The target is a DUF4262 domain-containing protein from Actinomycetes; the sequence shown may be one domain of it. The binder is a 63-residue minibinder.

Target sequence: MVIEDCVCLICSGSAPGRDGATVARVRKSGWSVLWVAGGLDFAYTIGLWHTFRRPEVAMFGLEGQGMQLWLNEYVDHGREHGWPGENEPFHGVIEDFPTQLRPVHDSWHDALFGTAYRFYRGAAVPFQQLVWPDREGRWPWAEGATASSRNRQAFSWLPVQEHPAGGWRLVGELEPGFPFPVGPDSWALTTRGLAAGARPIARVVLEEGCYDVLDERGYRADDLCLAFLGELVRRHPHLVGCADLADGQVAVSGEGQNWSRSSLSRPDRRNSARSWKRARPI

Starting binder, the first reference: MKILQVTLTRPNGYTATLNEKELQKILNKKTGKKTKLDDDMLKELVEFFEDNGFEVEVFELEV

The two are predicted to dock like this:
Amino acid sequence: MVIEDCVCLICSGSAPGRDGATVARVRKSGWSVLWVAGGLDFAYTIGLWHTFRRPEVAMFGLEGQGMQLWLNEYVDHGREHGWPGENEPFHGVIEDFPTQLRPVHDSWHDALFGTAYRFYRGAAVPFQQLVWPDREGRWPWAEGATASSRNRQAFSWLPVQEHPAGGWRLVGELEPGFPFPVGPDSWALTTRGLAAGARPIARVVLEEGCYDVLDERGYRADDLCLAFLGELVRRHPHLVGCADLADGQVAVSGEGQNWSRSSLSRPDRRNSARSWKRARPI
Amino acid sequence: MKILQVTLTRPNGYTATLNEKELQKILNKKTGKKTKLDDDMLKELVEFFEDNGFEVEVFELEV
């Protein structure tokens, strides 16, 4: 497991590049907690190996600020009371509940821990998963454990190929063959009800490479949100009918989920370039 | 000159980097009017993105 002392950006004296915030937090506090938000939430530490020669720790499936709190509580617990062993329950992290540590199989590292990988300059460092039980104290693998607690946590001690069906899913496996000329990770301006799947799409605008996907209420400031195009296609599969929409065009949803296309009624080359002066001081 | 970029990330691996022009567009749509993108408004945009469930990383470089 231990390949040598530590070869991270700090120990090697390397320039941090895009990882400056991570380096600064590890220098200041000894570790950083990265929360990966969205529908498949997880969080993990960066710096425990550097500071303490302890595995990094990941946590899955809870509210992100809570996971950040509890990962910090775990580190404080280890510093004050000694670092817990794997596969043995311990208290002191989540109030009134035990937790336990399981080793993370190497096959998960590329999919989950990219920022830690960069921080350690490509060297493998060990990871553990901080596992939480359901409200009745049952572990995710136990008979009778709630489906919610079981399905929201990876079984990362198993190779990724052996992960239980219907459980936590790997990032990036969702949208092969995406039909748009841009990736499913392209952002779109939309509305809250539409993004949630509660309101149908009325029109789609493509201007200056940016998609606006709108319901019949249009651009209401109090309803605006941002989503990835792939998320919108998943909620509204007929959106794929706009995959050939050209820049400067609008598609309006018609009867029978067809699309009527037109050019923007007043194309504005200056608006697409936005001629505002910069407001930031030098 | 100043380079401003914001990277938005979801757990499913979706990530996008927005340049100052894109940030300005979103800000104007959010406020409903032409709005100067200053440090206070950048903070407002970061909060907006976080409220939408994104992990947000801001990169600024003065050249």

Nothing here is measured: the structures are computed models, and the effect of each sequence change is inferred from how a structure prediction model rates the interface.

## Trial 1: Arg10His and Glu20Gln

Q: Is the mutant carrying Arg10His and Glu20Gln predicted to be a poorer binder of the target than the reference?

A: Yes, a much poorer binder by prediction, so the reference stays as it is. In the reference, Arg10 on the binder's strand 1 packs against the target's Phe228 and Glu231 and forms a salt bridge with Glu231. Glu20, at the start of helix 1, has no steady contact with the target. The model can't place the mutant reliably, so its new contacts can't be read. A likely reason is the loss of arginine's full positive charge opposite Glu231, since histidine is mostly neutral at ordinary pH.

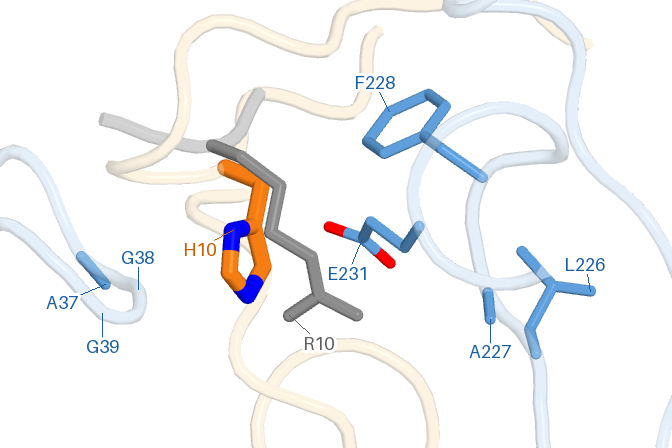
Arg10His, with the old side chain in gray, the new one in orange and target residues including Phe228 and Glu231 in blue, the mutant laid onto the earlier pose. Dashes in these pictures mark polar contacts in a single prediction; the text follows the consensus of the predictions, so the two can differ.

## Trial 2: Pro11Leu and Glu22Gln

Q: What is the likely effect of combining Pro11Leu with Glu22Gln?

A: Likely no real change in predicted binding, and the reference is kept. Pro11, in a binder loop, only grazes the target's Gly39, Leu40 and Asp41, and Leu11 has no lasting contact at all. On helix 1, Glu22 packs on the target's Trp187 and hydrogen-bonds to it; Gln22 keeps the packing but not the hydrogen bond. The pose shifts, Thr9 gains a hydrogen bond to Asn151, and Phe48 now packs on Leu226. The packing on Trp187 probably matters more than the charge at position 22.

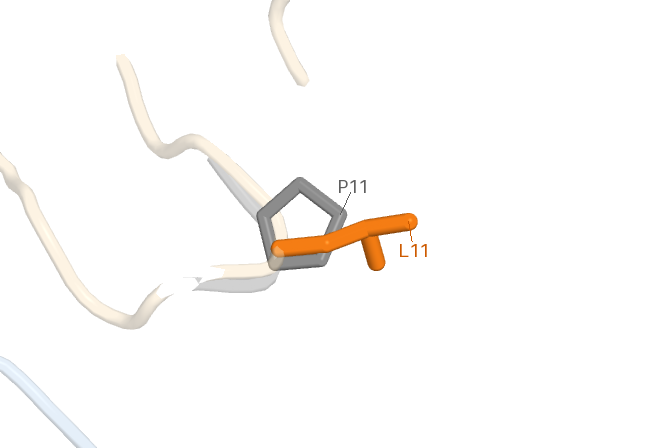
Pro11Leu in the binder loop, with no target residue close enough to be drawn.

## Trial 3: Asn52Ser and Phe59Asp

Q: Do Asn52Ser and Phe59Asp together strengthen the predicted binding of the binder to the target?

A: Yes, the model expects plainly stronger binding, and both substitutions enter the reference. On helix 2, Asn52 packs on the target's Cys225, and its side chain hydrogen-bonds to the backbone of Leu226. Ser52 keeps that hydrogen bond and packs on Leu226 instead. On strand 3, Phe59 has no steady contact, whereas Asp59 forms salt bridges with the target's Arg135 and Arg152. The backbone of Asp51 also gains a hydrogen bond to Arg192. An acid facing two arginines is a plausible source of the gain, but the two substitutions are not tested apart.

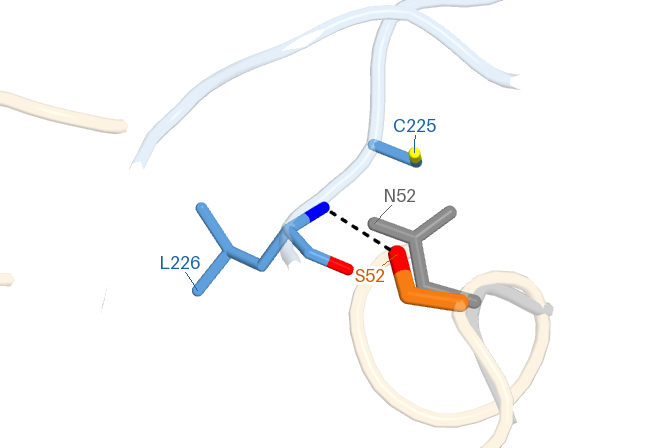
Asn52Ser on helix 2, beside the target's Cys225 and Leu226.

## Trial 4: Gln5Leu and Ser52Trp

Q: Describe the predicted binding consequence of the Gln5Leu and Ser52Trp mutant.

A: Decline, and a large one; the reference is unchanged. Gln5, on strand 1, packs on the target's Leu62. Ser52 is the helix 2 residue that hydrogen-bonds to the backbone of Leu226. The mutant has no dependable modelled pose, so neither new side chain can be assigned contacts. Tryptophan is far bulkier than serine and may not fit where Ser52 sits, though Gln5Leu could share the blame.

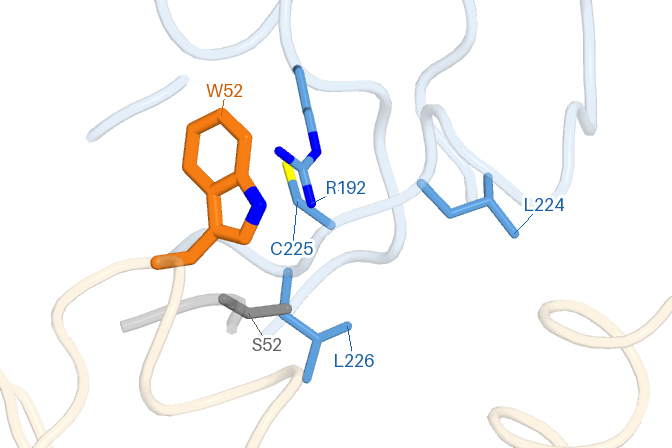
Ser52Trp, near the target's Arg192, Leu224, Cys225 and Leu226.

## Trial 5: Arg10Tyr and Lys25Glu

Q: Is the pairing of Arg10Tyr with Lys25Glu an upgrade in the predictions?

A: No, a steep downgrade, and neither substitution is carried forward. Arg10 packs on the target's Phe228 and pairs with Glu231. Lys25, on helix 1, forms a salt bridge with Glu208 and packs on Cys210. The model finds no trustworthy arrangement for the mutant. Both changes remove a positive charge that faces a target acid, and Glu25 would put a negative charge near Glu208, which probably repels it.

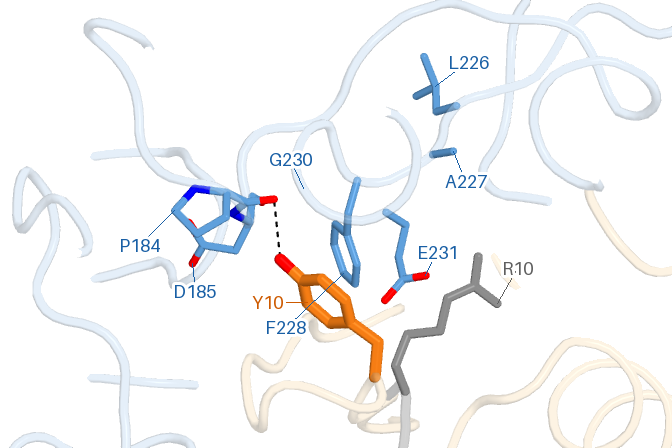
Arg10Tyr, near the target's Asp185, Phe228 and Glu231.

## Trial 6: Leu18Arg and Asp59Ile

Q: Is the Leu18Arg and Asp59Ile mutant predicted to be a poorer binder than the reference?

A: Yes, far poorer as modelled, so the reference stands. Leu18, on strand 2, packs on the target's Trp187. Arg18 still does, and its side chain adds a hydrogen bond to the backbone of Asp185. Ile59 packs on Arg152 but gives up the salt bridges with Arg135 and Arg152. In a shifted pose, Leu8 reaches Trp187, Arg10 hydrogen-bonds to the backbone of Leu226, and Lys29 packs on Cys210. With several contacts gained, the contacts alone don't account for so large a fall.

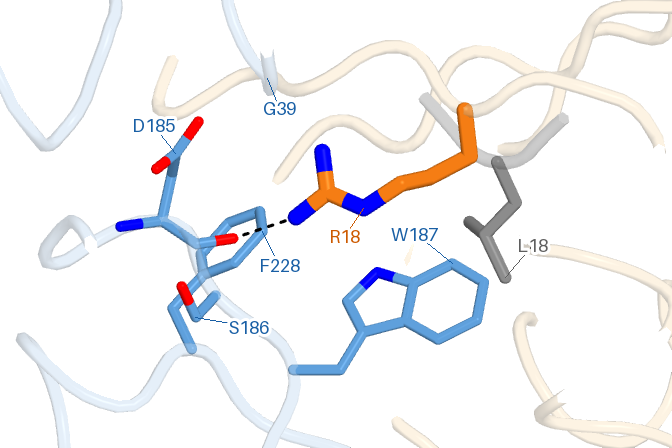
Leu18Arg on strand 2, near the target's Asp185, Ser186 and Trp187.

## Trial 7: Asn19Asp and Asp59Phe

Q: What is the likely effect of making Asn19Asp and Asp59Phe together?

A: Likely no real change in predicted binding, and the reference is retained. Asn19, at the end of strand 2, lightly touches the target's Glu63, and Asp19 loses even that. Phe59 trades the two arginine salt bridges for packing on Trp35. The pose shifts, with Arg10 packing on Glu231, Tyr14 on Arg234 and Lys29 on Cys210. Aromatic packing by Phe59 may make up for the lost charge pairs.

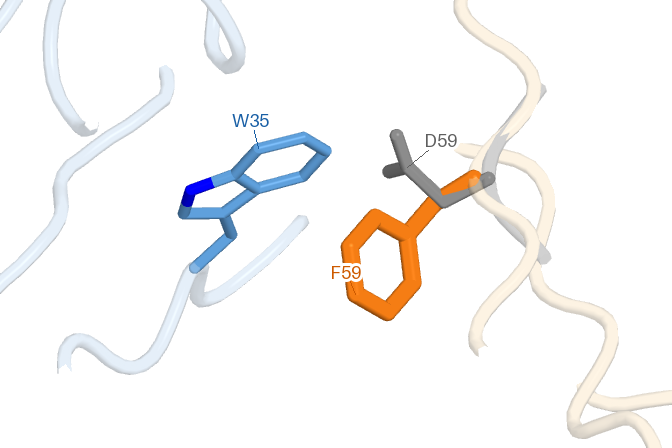
Asp59Phe on strand 3, beside the target's Trp35.

## Trial 8: Tyr14Lys and Ile26Trp

Q: Do Tyr14Lys and Ile26Trp strengthen predicted binding?

A: No, binding is expected to get much weaker, and the reference doesn't change. Tyr14, on strand 2, packs on the target's Leu174, Asp185 and Phe228. Ile26, on helix 1, sits against Trp187 and Leu226. The mutant's pose is too uncertain to interpret. One possible reason is that tryptophan is too large for the place Ile26 fills, but the trial can't separate the two substitutions.

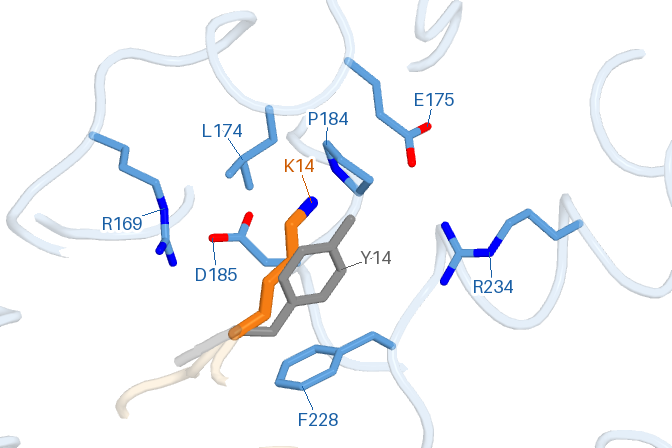
Tyr14Lys, near the target's Leu174, Asp185 and Phe228, the mutant laid onto the earlier pose.

## Trial 9: Ala16Leu and Ser52Gly

Q: Describe the predicted binding consequence of Ala16Leu with Ser52Gly.

A: Decline, again a large one, and the reference is kept. Ala16, on strand 2, packs on the target's Phe228, while Ser52 packs on Leu226 and hydrogen-bonds to its backbone. No reliable pose emerges for the mutant. Glycine has no side chain with which to make Ser52's hydrogen bond, which may contribute; the larger Leu16 may also be at fault.

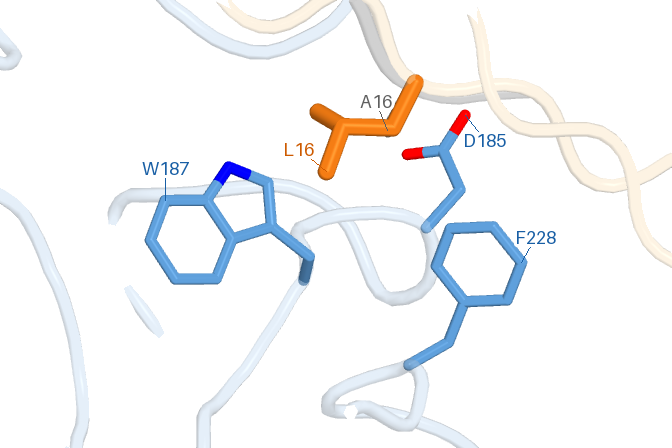
Ala16Leu, near the target's Asp185, Trp187 and Phe228, the mutant laid onto the earlier pose.

## Trial 10: Ile3Leu and Asp59Phe

Q: Is the combination of Ile3Leu and Asp59Phe an upgrade by prediction?

A: No, more of a sidegrade, and the reference remains. Ile3, on strand 1, packs on the target's Glu63, which Leu3 only brushes. Phe59 again gives up its salt bridges with Arg135 and Arg152, this time packing on Leu62, Trp132, Asp134 and Arg135. As in Trial 7, an aromatic ring at position 59 seems able to stand in for the acid.

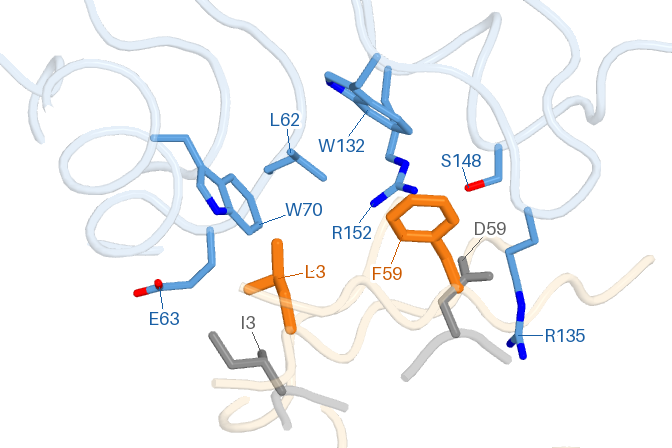
Ile3Leu and Asp59Phe on the binder's outer strands, with target residues including Leu62, Glu63, Trp132 and Arg135.

## Trial 11: Glu22Met and Lys25Tyr

Q: Is the Glu22Met and Lys25Tyr mutant predicted to be a poorer binder than the reference?

A: No, it is predicted to be a far better one, and both substitutions join the reference. Met22 packs on the target's Trp187, as Glu22 does. Lys25 has a salt bridge with Glu208 and packs on Cys210; Tyr25 gives up the charge pair but packs on Glu207, Glu208, Cys210 and Asp212 and hydrogen-bonds to Asp212. Nearby, Lys29 exchanges a salt bridge with Asp212 for one with Glu207, and Phe48 reaches Leu189. Tyrosine's broad, partly polar side chain probably suits this acidic patch, though Met22 may also help.

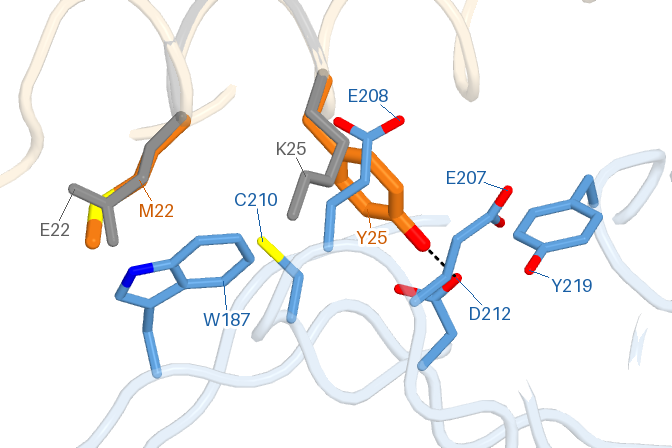
Glu22Met and Lys25Tyr on helix 1, near the target's Trp187, Glu207, Glu208, Cys210 and Asp212.

## Trial 12: Leu18Arg and Lys30Gly

Q: What is the likely effect of Leu18Arg together with Lys30Gly?

A: Likely a large loss in binding, as modelled, so the reference holds. Leu18 packs on the target's Trp187, and Lys30, on helix 1, merely skims Leu224. The mutant can't be placed with confidence. Leu18Arg also appears in the failed mutant of Trial 6, so a charged side chain in place of a greasy one beside Trp187 is a reasonable suspect, but neither trial isolates it.

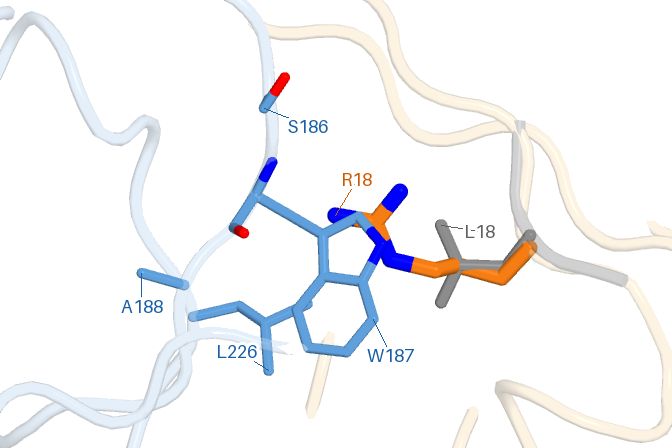
Leu18Arg, near the target's Ser186, Trp187 and Leu226, the mutant laid onto the earlier pose.

## Trial 13: Tyr14Arg and Ala16Ser

Q: Do Tyr14Arg and Ala16Ser strengthen the predicted binding?

A: Yes, the prediction is plainly stronger binding, and the reference takes on both. Tyr14 packs on the target's Leu170 and Phe228. Arg14 keeps Phe228, and adds packing and a salt bridge with Asp185. Ser16 still packs on Phe228, and its side chain hydrogen-bonds to the backbone of Asp185. Gln5 also packs on Leu62 and hydrogen-bonds to the backbone of Glu63, while Thr7 packs on Arg152. The opposite charges of Arg14 and Asp185 probably help, but Lys14 fails alongside Ile26Trp in Trial 8, so positive charge alone may not be enough.

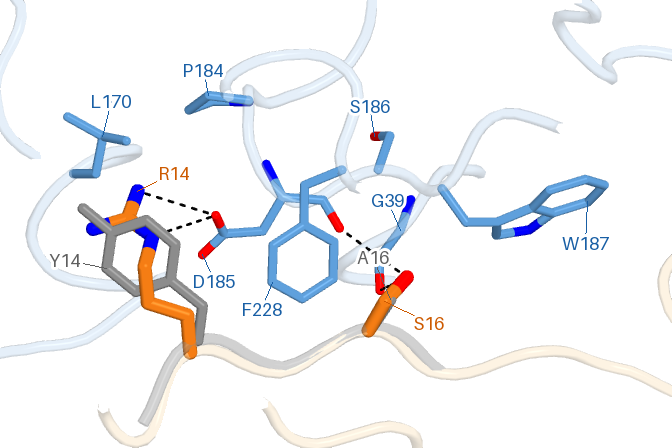
Tyr14Arg and Ala16Ser on strand 2, near the target's Leu170, Asp185 and Phe228.

## Trial 14: Glu20Trp and Phe48Trp

Q: Describe the predicted binding consequence of Glu20Trp and Phe48Trp.

A: Decline, and a severe one, leaving the reference in place. Residue 20 has no steady target contact before or after. Phe48, on helix 2, packs on the target's Leu189, Leu224, Cys225 and Leu226; Trp48 keeps all but Leu189. Ser52 loses its packing on Cys225 and Leu226 and its hydrogen bond to the backbone of Leu226, while Ser16 gains one to the backbone of Trp187. The larger Trp48 may disturb how helix 2 sits.

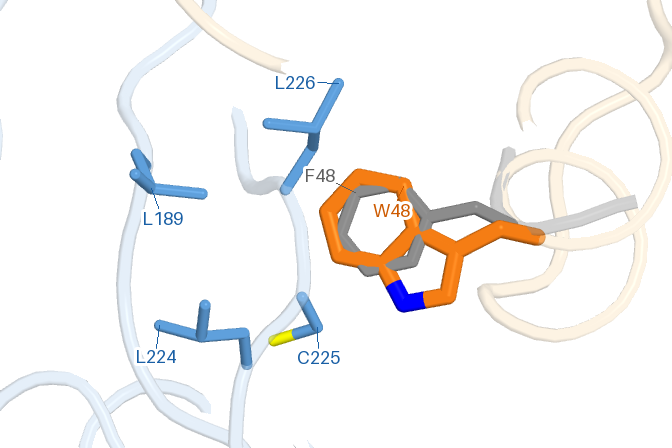
Phe48Trp on helix 2, near the target's Leu189, Leu224, Cys225 and Leu226.

## Trial 15: Met1Ser and Ser16Ala

Q: Is the Met1Ser and Ser16Ala mutant an upgrade in the predictions?

A: No, a sidegrade, and the reference is not replaced. Met1 only just meets the target's Gln65, and Ser1 has no steady contact. Ala16 keeps its packing on Phe228 but loses the hydrogen bond to the backbone of Asp185. The pose differs, yet the predicted binding is about the same, so that hydrogen bond is probably not essential.

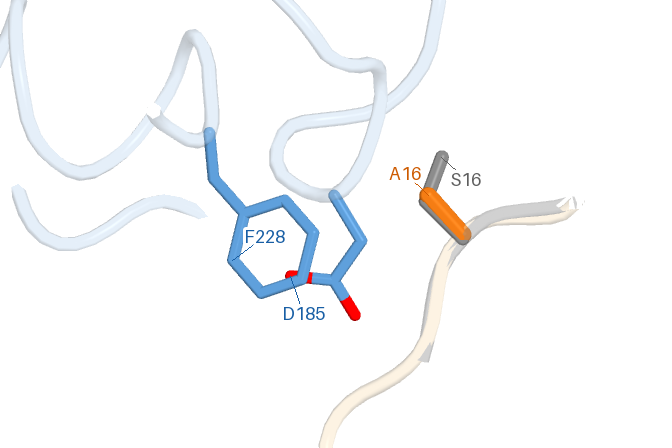
Ser16Ala on strand 2, beside the target's Asp185 and Phe228.

## The final design

The overall best is the Trial 13 mutant, which carries Tyr14Arg, Ala16Ser, Glu22Met, Lys25Tyr, Asn52Ser and Phe59Asp. It is predicted to bind far better than the starting design.

Final binder: MKILQVTLTRPNGRTSTLNEKMLQYILNKKTGKKTKLDDDMLKELVEFFEDSGFEVEVDELEV

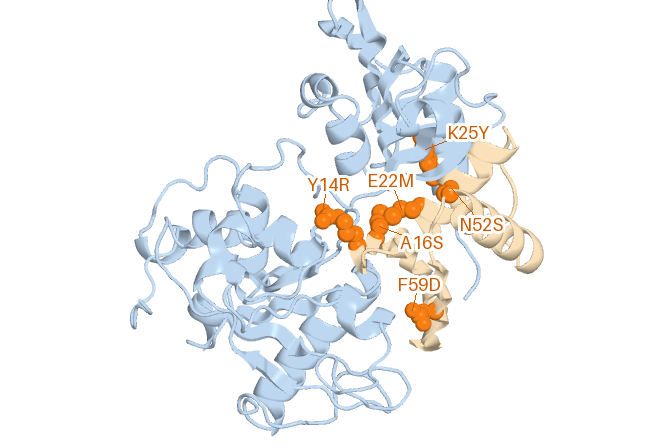
The whole modelled complex, with the target in pale blue, the binder in pale orange and the side chains that differ from the start as orange spheres.

## What this target wants from a binder

The predictions favor a greasy core ringed by matched charges. Around the target's Trp187 and Leu226, they favor Leu18, Met22, Ile26, Phe48 and Phe49. Arginine at 18 and tryptophan at 26 or 48 appear only in mutants that fall far behind, so charge or extra bulk there is best avoided, although each comes with a second substitution.

Around that core, charge matters. Arg10 faces Glu231, and both of its replacements go with large predicted losses. Arg14 suits Asp185. Near Glu207, Glu208 and Asp212, Tyr25 looks best, Lys25 is workable and Glu25 is a poor bet. Position 59 is more forgiving: Asp59 pairs with Arg135 and Arg152, and phenylalanine does about as well.

Where the binder sits close, small side chains are favored. Ser52 hydrogen-bonds to the backbone of Leu226, and mutants with tryptophan or glycine there do far worse. At 16, serine and alanine look interchangeable, while leucine is a risk. Positions at the edge, such as 1, 11 and 19, have little contact to lose, and their changes come only in mutants predicted to bind about as well as the reference.